Substitutions in a minibinder against a bacterial MmgE/PrpD family protein

The target is a bacterial MmgE/PrpD family protein.

Target sequence: MKQHKVRTYKSAENLAREDQLAWKIASIAADDVALDDDVIEMIGNRIIDNAAVAAASLARRPVASARVQAQAHPFLPGATVFGLSTAERVSPEWAAWANGVAVRELDFHDTFLAADYSHPGDNIPAILAVAQHVGLNGAALAKGIATGYEVQVNLVKGICLHEHKIDHIAHLGPSAAAGIGTALGLPVETIYQAVQQALHVTTTTRQSRKGEIVNDRGNGTPPFRVKGTPVRACEGHAG

Starting binder, 80 residues: MKYKKLASKLSKAVQIAFEVLTEQFPDIADDKKAKKFFKRLAEALLKAADDDDDDDDDDDDFFYQFLNVAYIIAYLLSPR

Predicted complex (target, then binder):
Amino acid sequence: MKQHKVRTYKSAENLAREDQLAWKIASIAADDVALDDDVIEMIGNRIIDNAAVAAASLARRPVASARVQAQAHPFLPGATVFGLSTAERVSPEWAAWANGVAVRELDFHDTFLAADYSHPGDNIPAILAVAQHVGLNGAALAKGIATGYEVQVNLVKGICLHEHKIDHIAHLGPSAAAGIGTALGLPVETIYQAVQQALHVTTTTRQSRKGEIVNDRGNGTPPFRVKGTPVRACEGHAG
Amino acid sequence: MKYKKLASKLSKAVQIAFEVLTEQFPDIADDKKAKKFFKRLAEALLKAADDDDDDDDDDDDFFYQFLNVAYIIAYLLSPR
Repeated sequence: MKQHKVRTYKSAENLAREDQLAWKIASIAADDVALDDDVIEMIGNRIIDNAAVAAASLARRPVASARVQAQAHPFLPGATVFGLSTAERVSPEWAAWANGVAVRELDFHDTFLAADYSHPGDNIPAILAVAQHVGLNGAALAKGIATGYEVQVNLVKGICLHEHKIDHIAHLGPSAAAGIGTALGLPVETIYQAVQQALHVTTTTRQSRKGEIVNDRGNGTPPFRVKGTPVRACEGHAG
Repeated sequence: MKYKKLASKLSKAVQIAFEVLTEQFPDIADDKKAKKFFKRLAEALLKAADDDDDDDDDDDDFFYQFLNVAYIIAYLLSPR
């Protein structure tokens, strides 16, 4: 008998898969939502905002260094890097990293342009790199980006992070994983596992995010794990 | 504010983008959204360049940025 001796433990462990944060995020990502034209327009404008902020920061050292690092990892089909020719394709993980650095550089420096065009917590670099590499169509890209924004809004509105001065960067892992899952059309359970892993990394490593490269004690590989191609420990280690 | 040469390059880049991207993405040839986005992209890049008033030798970087992002926009609008 018993034991699960503690049926309450079983209920708490199975606590409401429906109430688990990762399951809520994965459900949003798996939801079949038609995108209105105004959502497509918003997404296009955010890509343009990313492009402007990235262009204004291309000469800054962190951005240029990330671009040079990405160039060391040519890959086909690959993804494009802001500031390079579209013919120059690199590993999607490195493109997402370099483009993410470029998009966020002005936000760290509080410039006039950042107030108008910077969108902290933006998931576009990661989702775009996957879409380019896999060869997804525009509908899949748009749905992935829309999921990333919806998840981010839900994280801000009432999912537990609001009372702990956790900044926008702490949201990137879960919302990017959800957006990529949507873009790839992954089943809800697969998205759930990916988001659960991203949440675990985010909550255990937020003190270490001040480093030049965000690493956790585990096997954190910035900028993001691409489906079917595990990011080799490009920094020369598995964690 | 030294963007007059860049504005000329970006105007040419819009024309190039339509010529090249129409071959890869035929649906954008008549797509009003694509034209609206490319114009907005050029305007946003000119504004970004305006923030860098003494460093104008990076025109090629903004040109490549336009083409890269125009490709992404055409991709976003692809119905396939």

All structures and binding effects described here are computed predictions, and none is an experimental measurement.

1. The binder bearing Leu67 to Lys is predicted to fall far short of the template, the best design so far and at this point the starting one. Leu67, in the binder's third helix, only grazes the target's Thr86, yet with lysine the model cannot place the binder reliably. So faint a contact does not explain the loss. The leucine may support the binder's own fold, a role that would suit a charged side chain poorly.

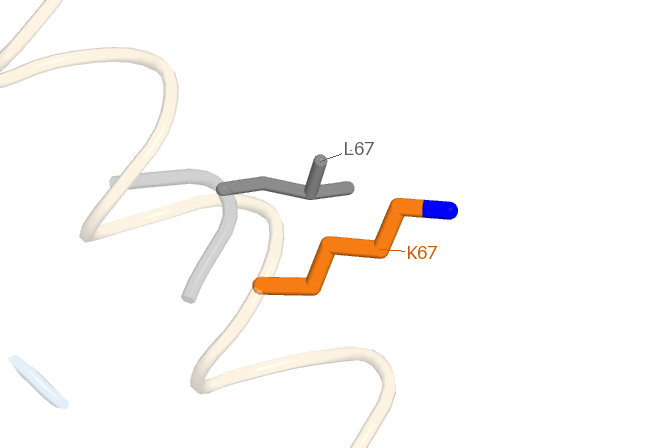
Leu67 to Lys, with the old side chain in gray and the new in orange; target residues, blue in these close-ups, are too distant to appear here. Dashes in these pictures mark polar contacts in a single prediction; the description keeps to bonds found in a majority of the models.

2. Ile73 to Val greatly reduces predicted binding. Ile73 projects from the third helix onto Gly44 and Ile47 of a target helix, whereas valine merely brushes the target's Ile48. Glycine has no side chain and leaves a hollow on a helix surface. Valine, one carbon shorter than isoleucine, probably fails to fill it.

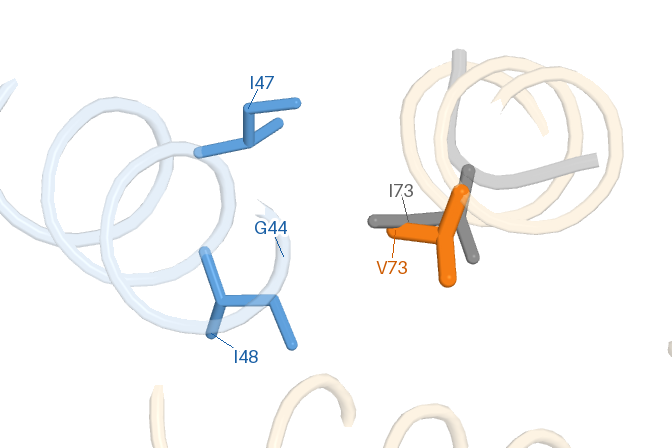
Ile73 to Val beside the target's Gly44, Ile47 and Ile48.

3. The predicted outcome of Phe37 to Met is a more stable complex. From the binder's second helix, Phe37 lies against the target's Glu41, Gly44 and Ile48. Methionine keeps these partners and also reaches the target's Asn45, which suggests that a flexible nonpolar chain follows this surface better than a rigid ring does. The Met37 design becomes the template.

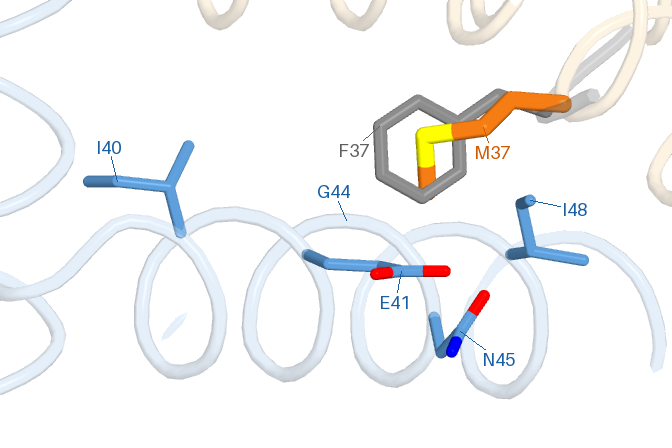
Phe37 to Met with the target's Ile40, Glu41, Gly44, Asn45 and Ile48.

4. With Arg40 to Ser, the binder's modelled hold on the target loosens sharply. Arg40, in the second helix, hydrogen-bonds to the target's Asn45 and rests against that residue and Ile48. The serine variant has no dependable bound arrangement. Arginine offers both a long aliphatic stem and a polar tip, and serine is presumably too short to replace either.

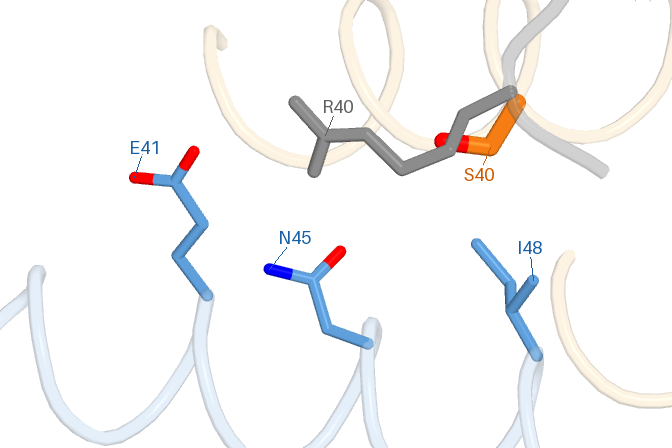
Arg40 to Ser, laid onto the earlier design's pose, with the target's Glu41, Asn45 and Ile48.

5. The change in this trial is Asp51 to Arg, and the predicted verdict is neutral for binding. Position 51 lies in an acidic loop of the binder, and neither side chain makes lasting contact with the target. That may be why reversing the charge matters little on this template, which keeps Asp51.

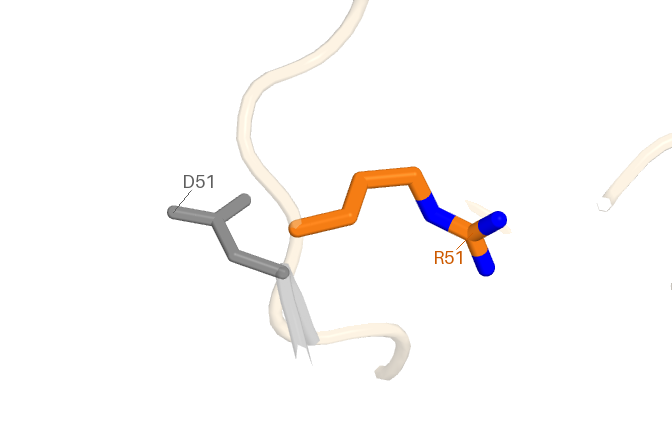
Asp51 to Arg, with no target residue near enough to be drawn.

6. Following Leu77 to Gly, predicted affinity turns out much lower. Leu77, late in the third helix, makes only glancing contact with the target's Ile40, but the glycine variant cannot be positioned with any certainty. The lost contact seems too small to be the cause. Glycine favors helices poorly and offers no side chain to bury, so the damage may lie within the binder.

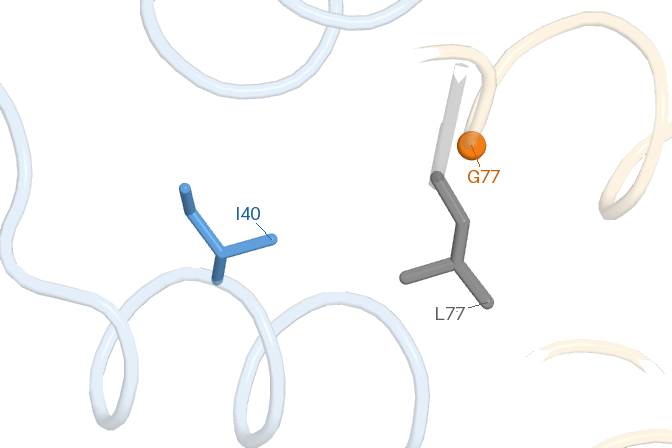
Leu77 to Gly near the target's Ile40.

7. The binder bearing Met37 to Gln underperforms the template in the prediction. Glutamine still lies against the target's Gly44 and Ile48, and it forms hydrogen bonds to Asn45 and the backbone of Glu41. Elsewhere, the binder's Gln65 settles against the target's Ala55, while its Tyr64 leaves the target's Ser85. An amide must shed water to enter an interface, and the new bonds apparently do not repay that cost where methionine already fits.

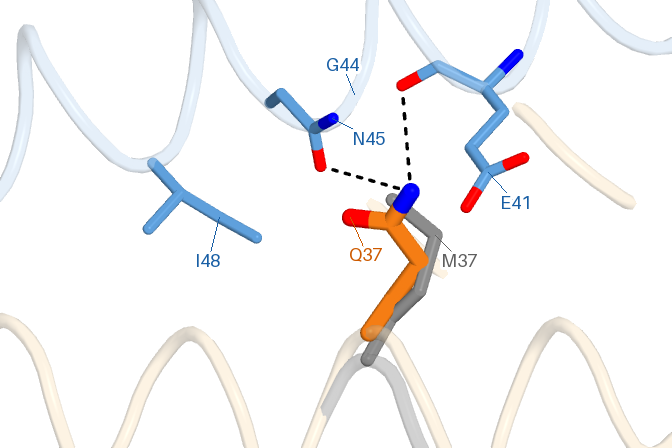
Met37 to Gln with the target's Glu41, Gly44, Asn45 and Ile48.

8. Arg80 to Met leaves predicted binding essentially as it was. Arg80, the binder's last residue, forms a salt bridge with the target's Asp37 and leans on its Ile40. Methionine gives up both and meets the target's Asn137 instead. A chain end is usually mobile and wet, so either set of contacts may be worth little. The template retains Arg80.

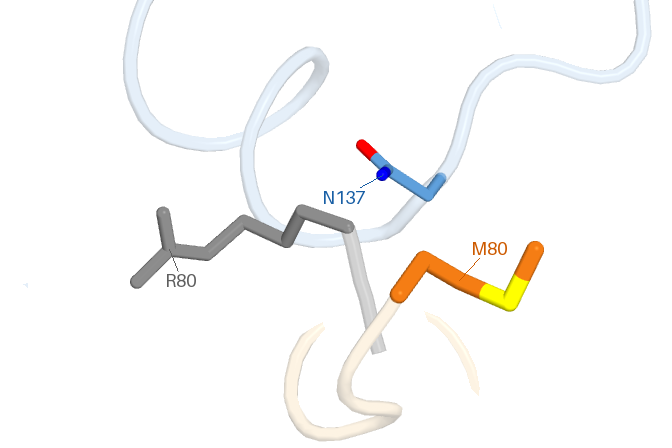
Arg80 to Met near the target's Asn137, with the old binder laid onto the new pose.

9. The computed effect of Ile73 to Met is a strongly destabilized complex. In the current template, Ile73 covers the target's Gly44, Ile47 and Ile48. Methionine keeps the isoleucines but loses Gly44. The binder's Arg40 also stops resting on the target's Asn45, and its Leu76 parts from the target's Ile40. Nonpolar character alone is evidently insufficient, and the branched shape of isoleucine seems to help seat the helix.

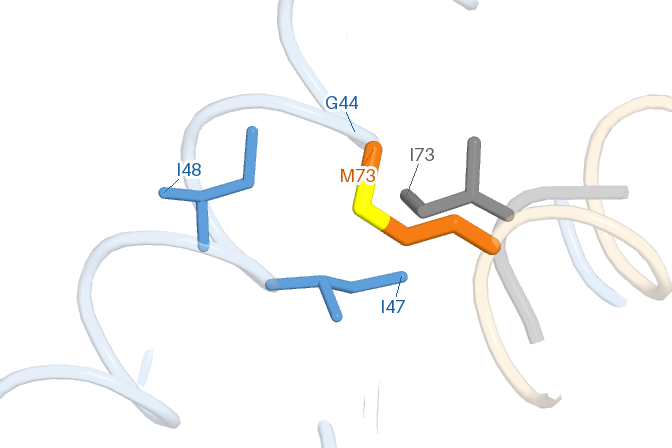
Ile73 to Met against the target's Gly44, Ile47 and Ile48.

10. With Gln65 to Ala, the predicted grip on the target loosens. In the template, this third-helix glutamine just skims the target's Ala55 and Gly83, and alanine retains only the light touch on Ala55. Other contacts rearrange: the binder's Tyr71 gains the target's Thr86 and a hydrogen bond to Arg89, and its Tyr75 gains Leu128, while its Tyr64 and Leu76 lose Ser85 and Ile40, respectively. These mixed changes offer no clear explanation for the decline.

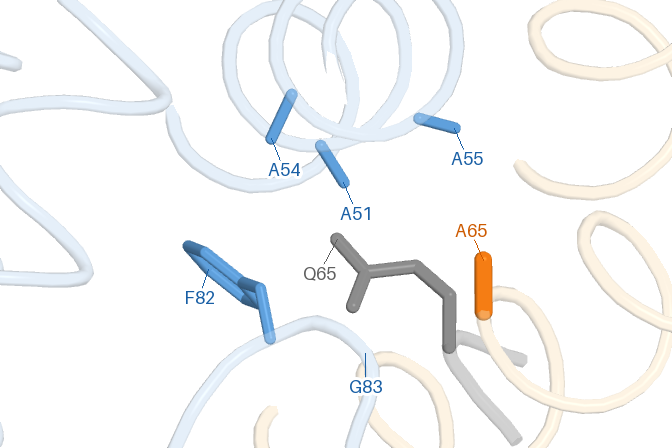
Gln65 to Ala among the target's Ala51, Ala54, Ala55, Phe82 and Gly83.

11. For Asp61 to Gly, the model's verdict is neutral for binding. Asp61, near the start of the third helix, has no persistent partner on the target in this template, and glycine comes only marginally into contact with the target's Leu58 and Gly83. The position appears peripheral enough to lose its side chain at little cost. The substitution is not carried forward.

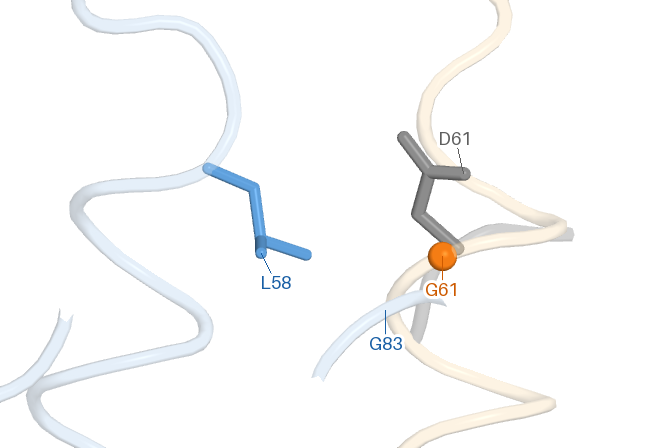
Asp61 to Gly near the target's Leu58 and Gly83.

12. Following Ile72 to Trp, the computed affinity is lower. Ile72, in the third helix, bridges Ile47 and Leu128, which belong to different helices of the target. Tryptophan keeps Leu128 and reaches the target's Gln132 and Leu141, but abandons Ile47. The broad ring probably cannot occupy the space that isoleucine fills, and its wider reach does not appear to compensate.

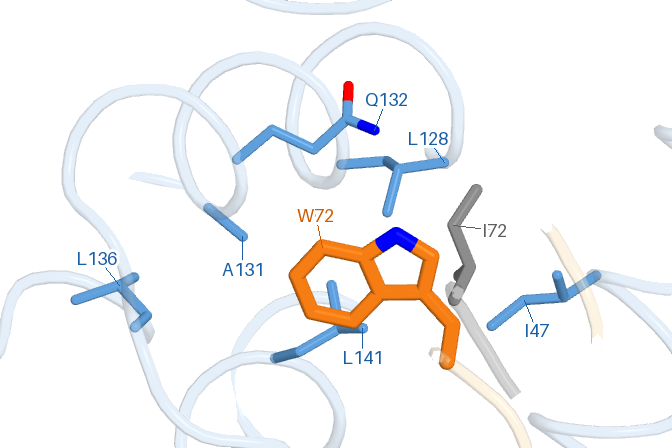
Ile72 to Trp with the target's Ile47, Leu128, Ala131, Gln132, Leu136 and Leu141.

13. The binder bearing Ile73 to Gln is predicted to perform far worse than the template. Glutamine stays against the target's Gly44 and Ile48 and adds a hydrogen bond to the Gly44 backbone, but it loses Ile47. Like methionine, it lacks isoleucine's branch near the backbone, and it also brings a polar group onto a nonpolar patch. Both features probably count against it.

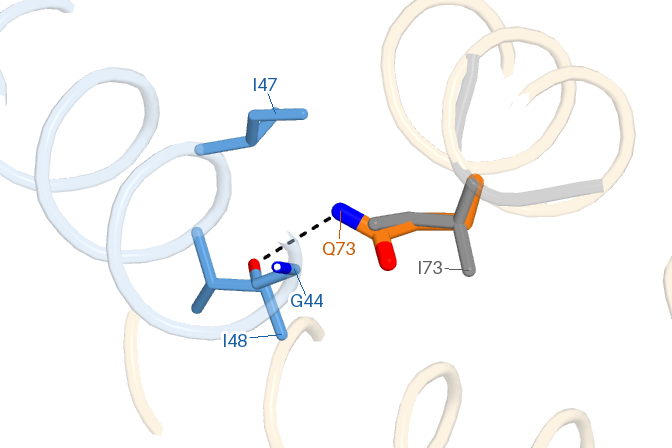
Ile73 to Gln beside the target's Gly44, Ile47 and Ile48.

14. Ile73 to Trp cuts predicted binding severely. Where isoleucine fits over the target's Gly44, Ile47 and Ile48, tryptophan leaves the model without a credible placement of the binder. The ring is probably too bulky for so close an approach between helices. With smaller, unbranched, polar and larger replacements all faring badly, position 73 appears to demand a close match of shape.

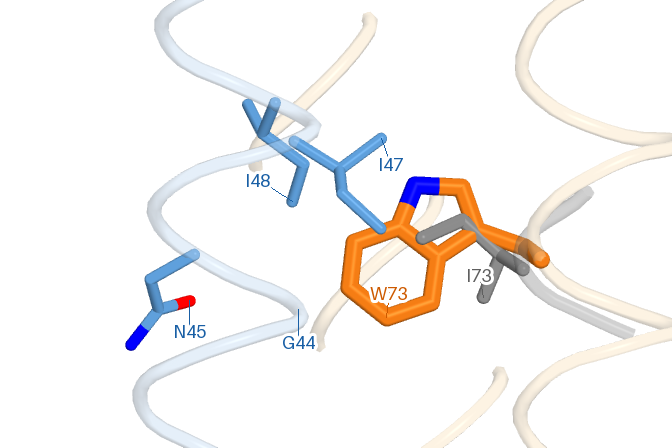
Ile73 to Trp with the target's Gly44, Asn45, Ile47 and Ile48.

15. The modelled outcome of Ala29 to Lys is a complex of about the same stability. This position sits in a binder loop before the second helix, and neither residue engages the target consistently. The added charge can presumably remain in water. Ala29 stays in the template.

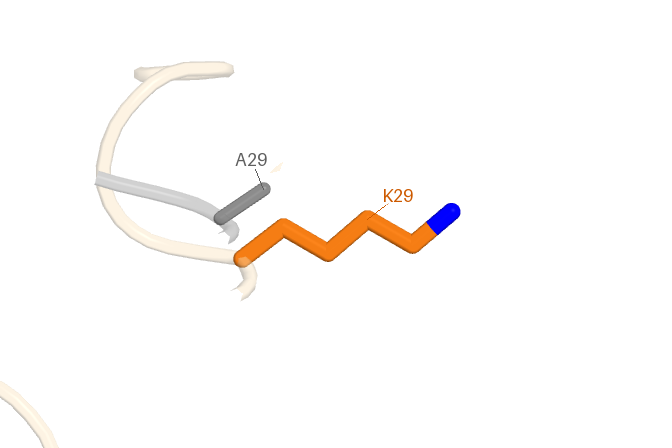
Ala29 to Lys, with no target residue close enough to be shown.

16. With Ala44 to Met, the binder's predicted hold on the target tightens. Ala44, in the second helix, scarcely reaches the target's Ile48 and Ala52, whereas methionine lies firmly against both. The binder's Arg40 also gains a hydrogen bond to the backbone of the target's Asn45 and a salt bridge with Asp49, and its Tyr71 meets the target's Thr86. The longer nonpolar chain seems to fill a gap and may steady the neighboring contacts. This design, with Met37 and Met44, becomes the template.

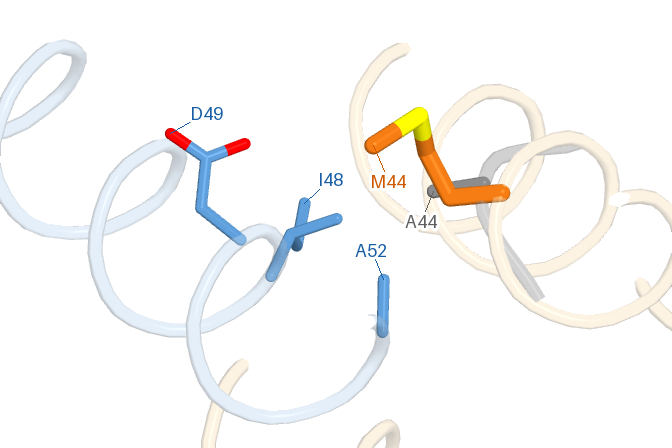
Ala44 to Met with the target's Ile48, Asp49 and Ala52.

17. The change is Asp51 to Arg, now on the Met44 template, and the predicted verdict is destabilizing for binding. Asp51 has no regular target partner, but arginine forms a salt bridge with the target's Asp110 and lies against Phe112, which the binder's Lys47 also reaches. Meanwhile, the binder's Tyr75 loses the target's Ala131, and its Ser78 and Pro79 lose backbone hydrogen bonds to Gly138 and Asn137, respectively. In trial 5 the same arginine found no partner and was neutral. Here its new attachment may draw the binder away from more valuable contacts.

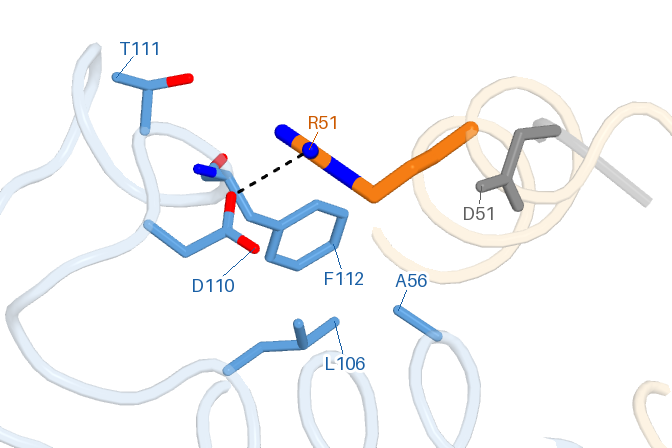
Asp51 to Arg with the target's Ala56, Leu106, Asp110, Thr111 and Phe112, the old binder laid onto the new pose.

18. Following Met44 to Asp, predicted affinity is far lower. Aspartate keeps none of methionine's contact with the target's Ile48 and Ala52, and the binder shifts position. Hydrogen bonds are lost from its Arg40 to the target's Asn45 backbone, from its Asn68 to the Leu84 backbone, and from its Tyr71 to Arg89. A short, charged side chain is probably ill suited to this nonpolar patch, and the target's nearby Asp49 may repel it.

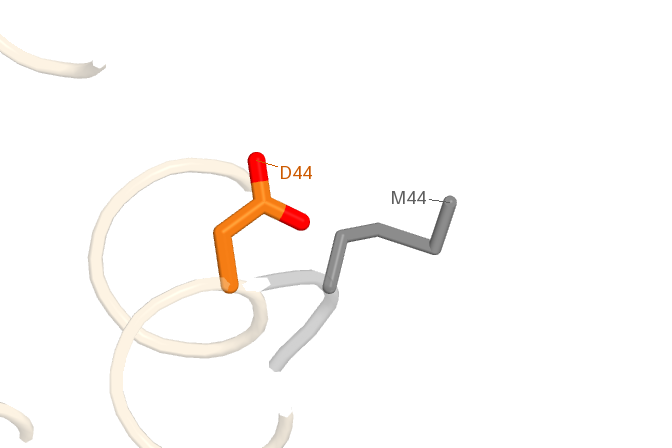
Met44 to Asp, with the old binder laid onto the new pose and no target residue near enough to be drawn.

The best design overall is the template from trial 16, which carries Phe37 to Met and Ala44 to Met. It is predicted to bind better than the starting design, and its interface is modelled with confidence.

Final binder: MKYKKLASKLSKAVQIAFEVLTEQFPDIADDKKAKKMFKRLAEMLLKAADDDDDDDDDDDDFFYQFLNVAYIIAYLLSPR

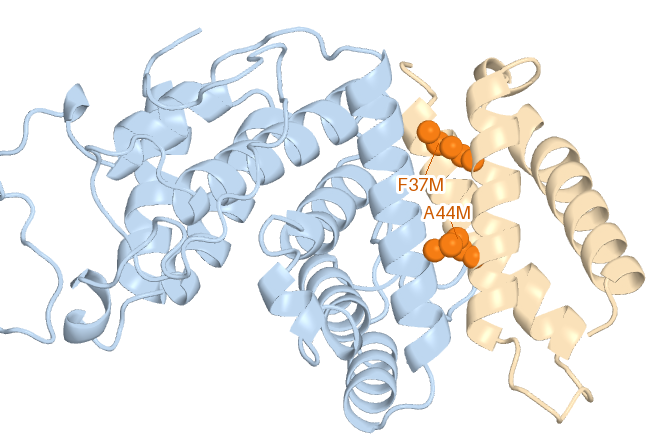
The whole final complex, with the target in pale blue, the binder in pale orange and the side chains that differ from the start as orange spheres.

The predictions favor a binder that covers the target helix around Gly44, Ile47, Ile48 and Ala52 with closely fitting nonpolar side chains. On the binder's third helix, this means isoleucine at position 73, where every replacement tried is very costly, and isoleucine over tryptophan at 72. On the second helix, it means flexible methionines at 37 and 44, with a long arginine at 40 to reach the target's Asn45 and Asp49. The binder's Leu67, Leu77 and Gln65 are also worth keeping, although their light contacts do not explain why.

Other binder residues complete the modelled interface but are untested by substitution. Tyr75 and Leu76 lie against the target around Leu141, the backbone of Ser78 and Pro79 bonds to Gly138 and Asn137, and Tyr64, Asn68 and Tyr71 hydrogen-bond to the target loop from Val81 to Arg89. Lys33 and Lys36 pair with the target's Asp37 and Glu41. Binder positions 29, 61 and 80 tolerate the substitutions tried, while the effect of arginine at 51 depends on the template.

The predictions argue against polar or charged groups at binder positions 37, 44 and 73, bulky rings at 72 and 73, and shortened side chains at 40 and 73. They also discourage adding a hydrogen bond or salt bridge at the expense of a close nonpolar fit or of established contacts elsewhere.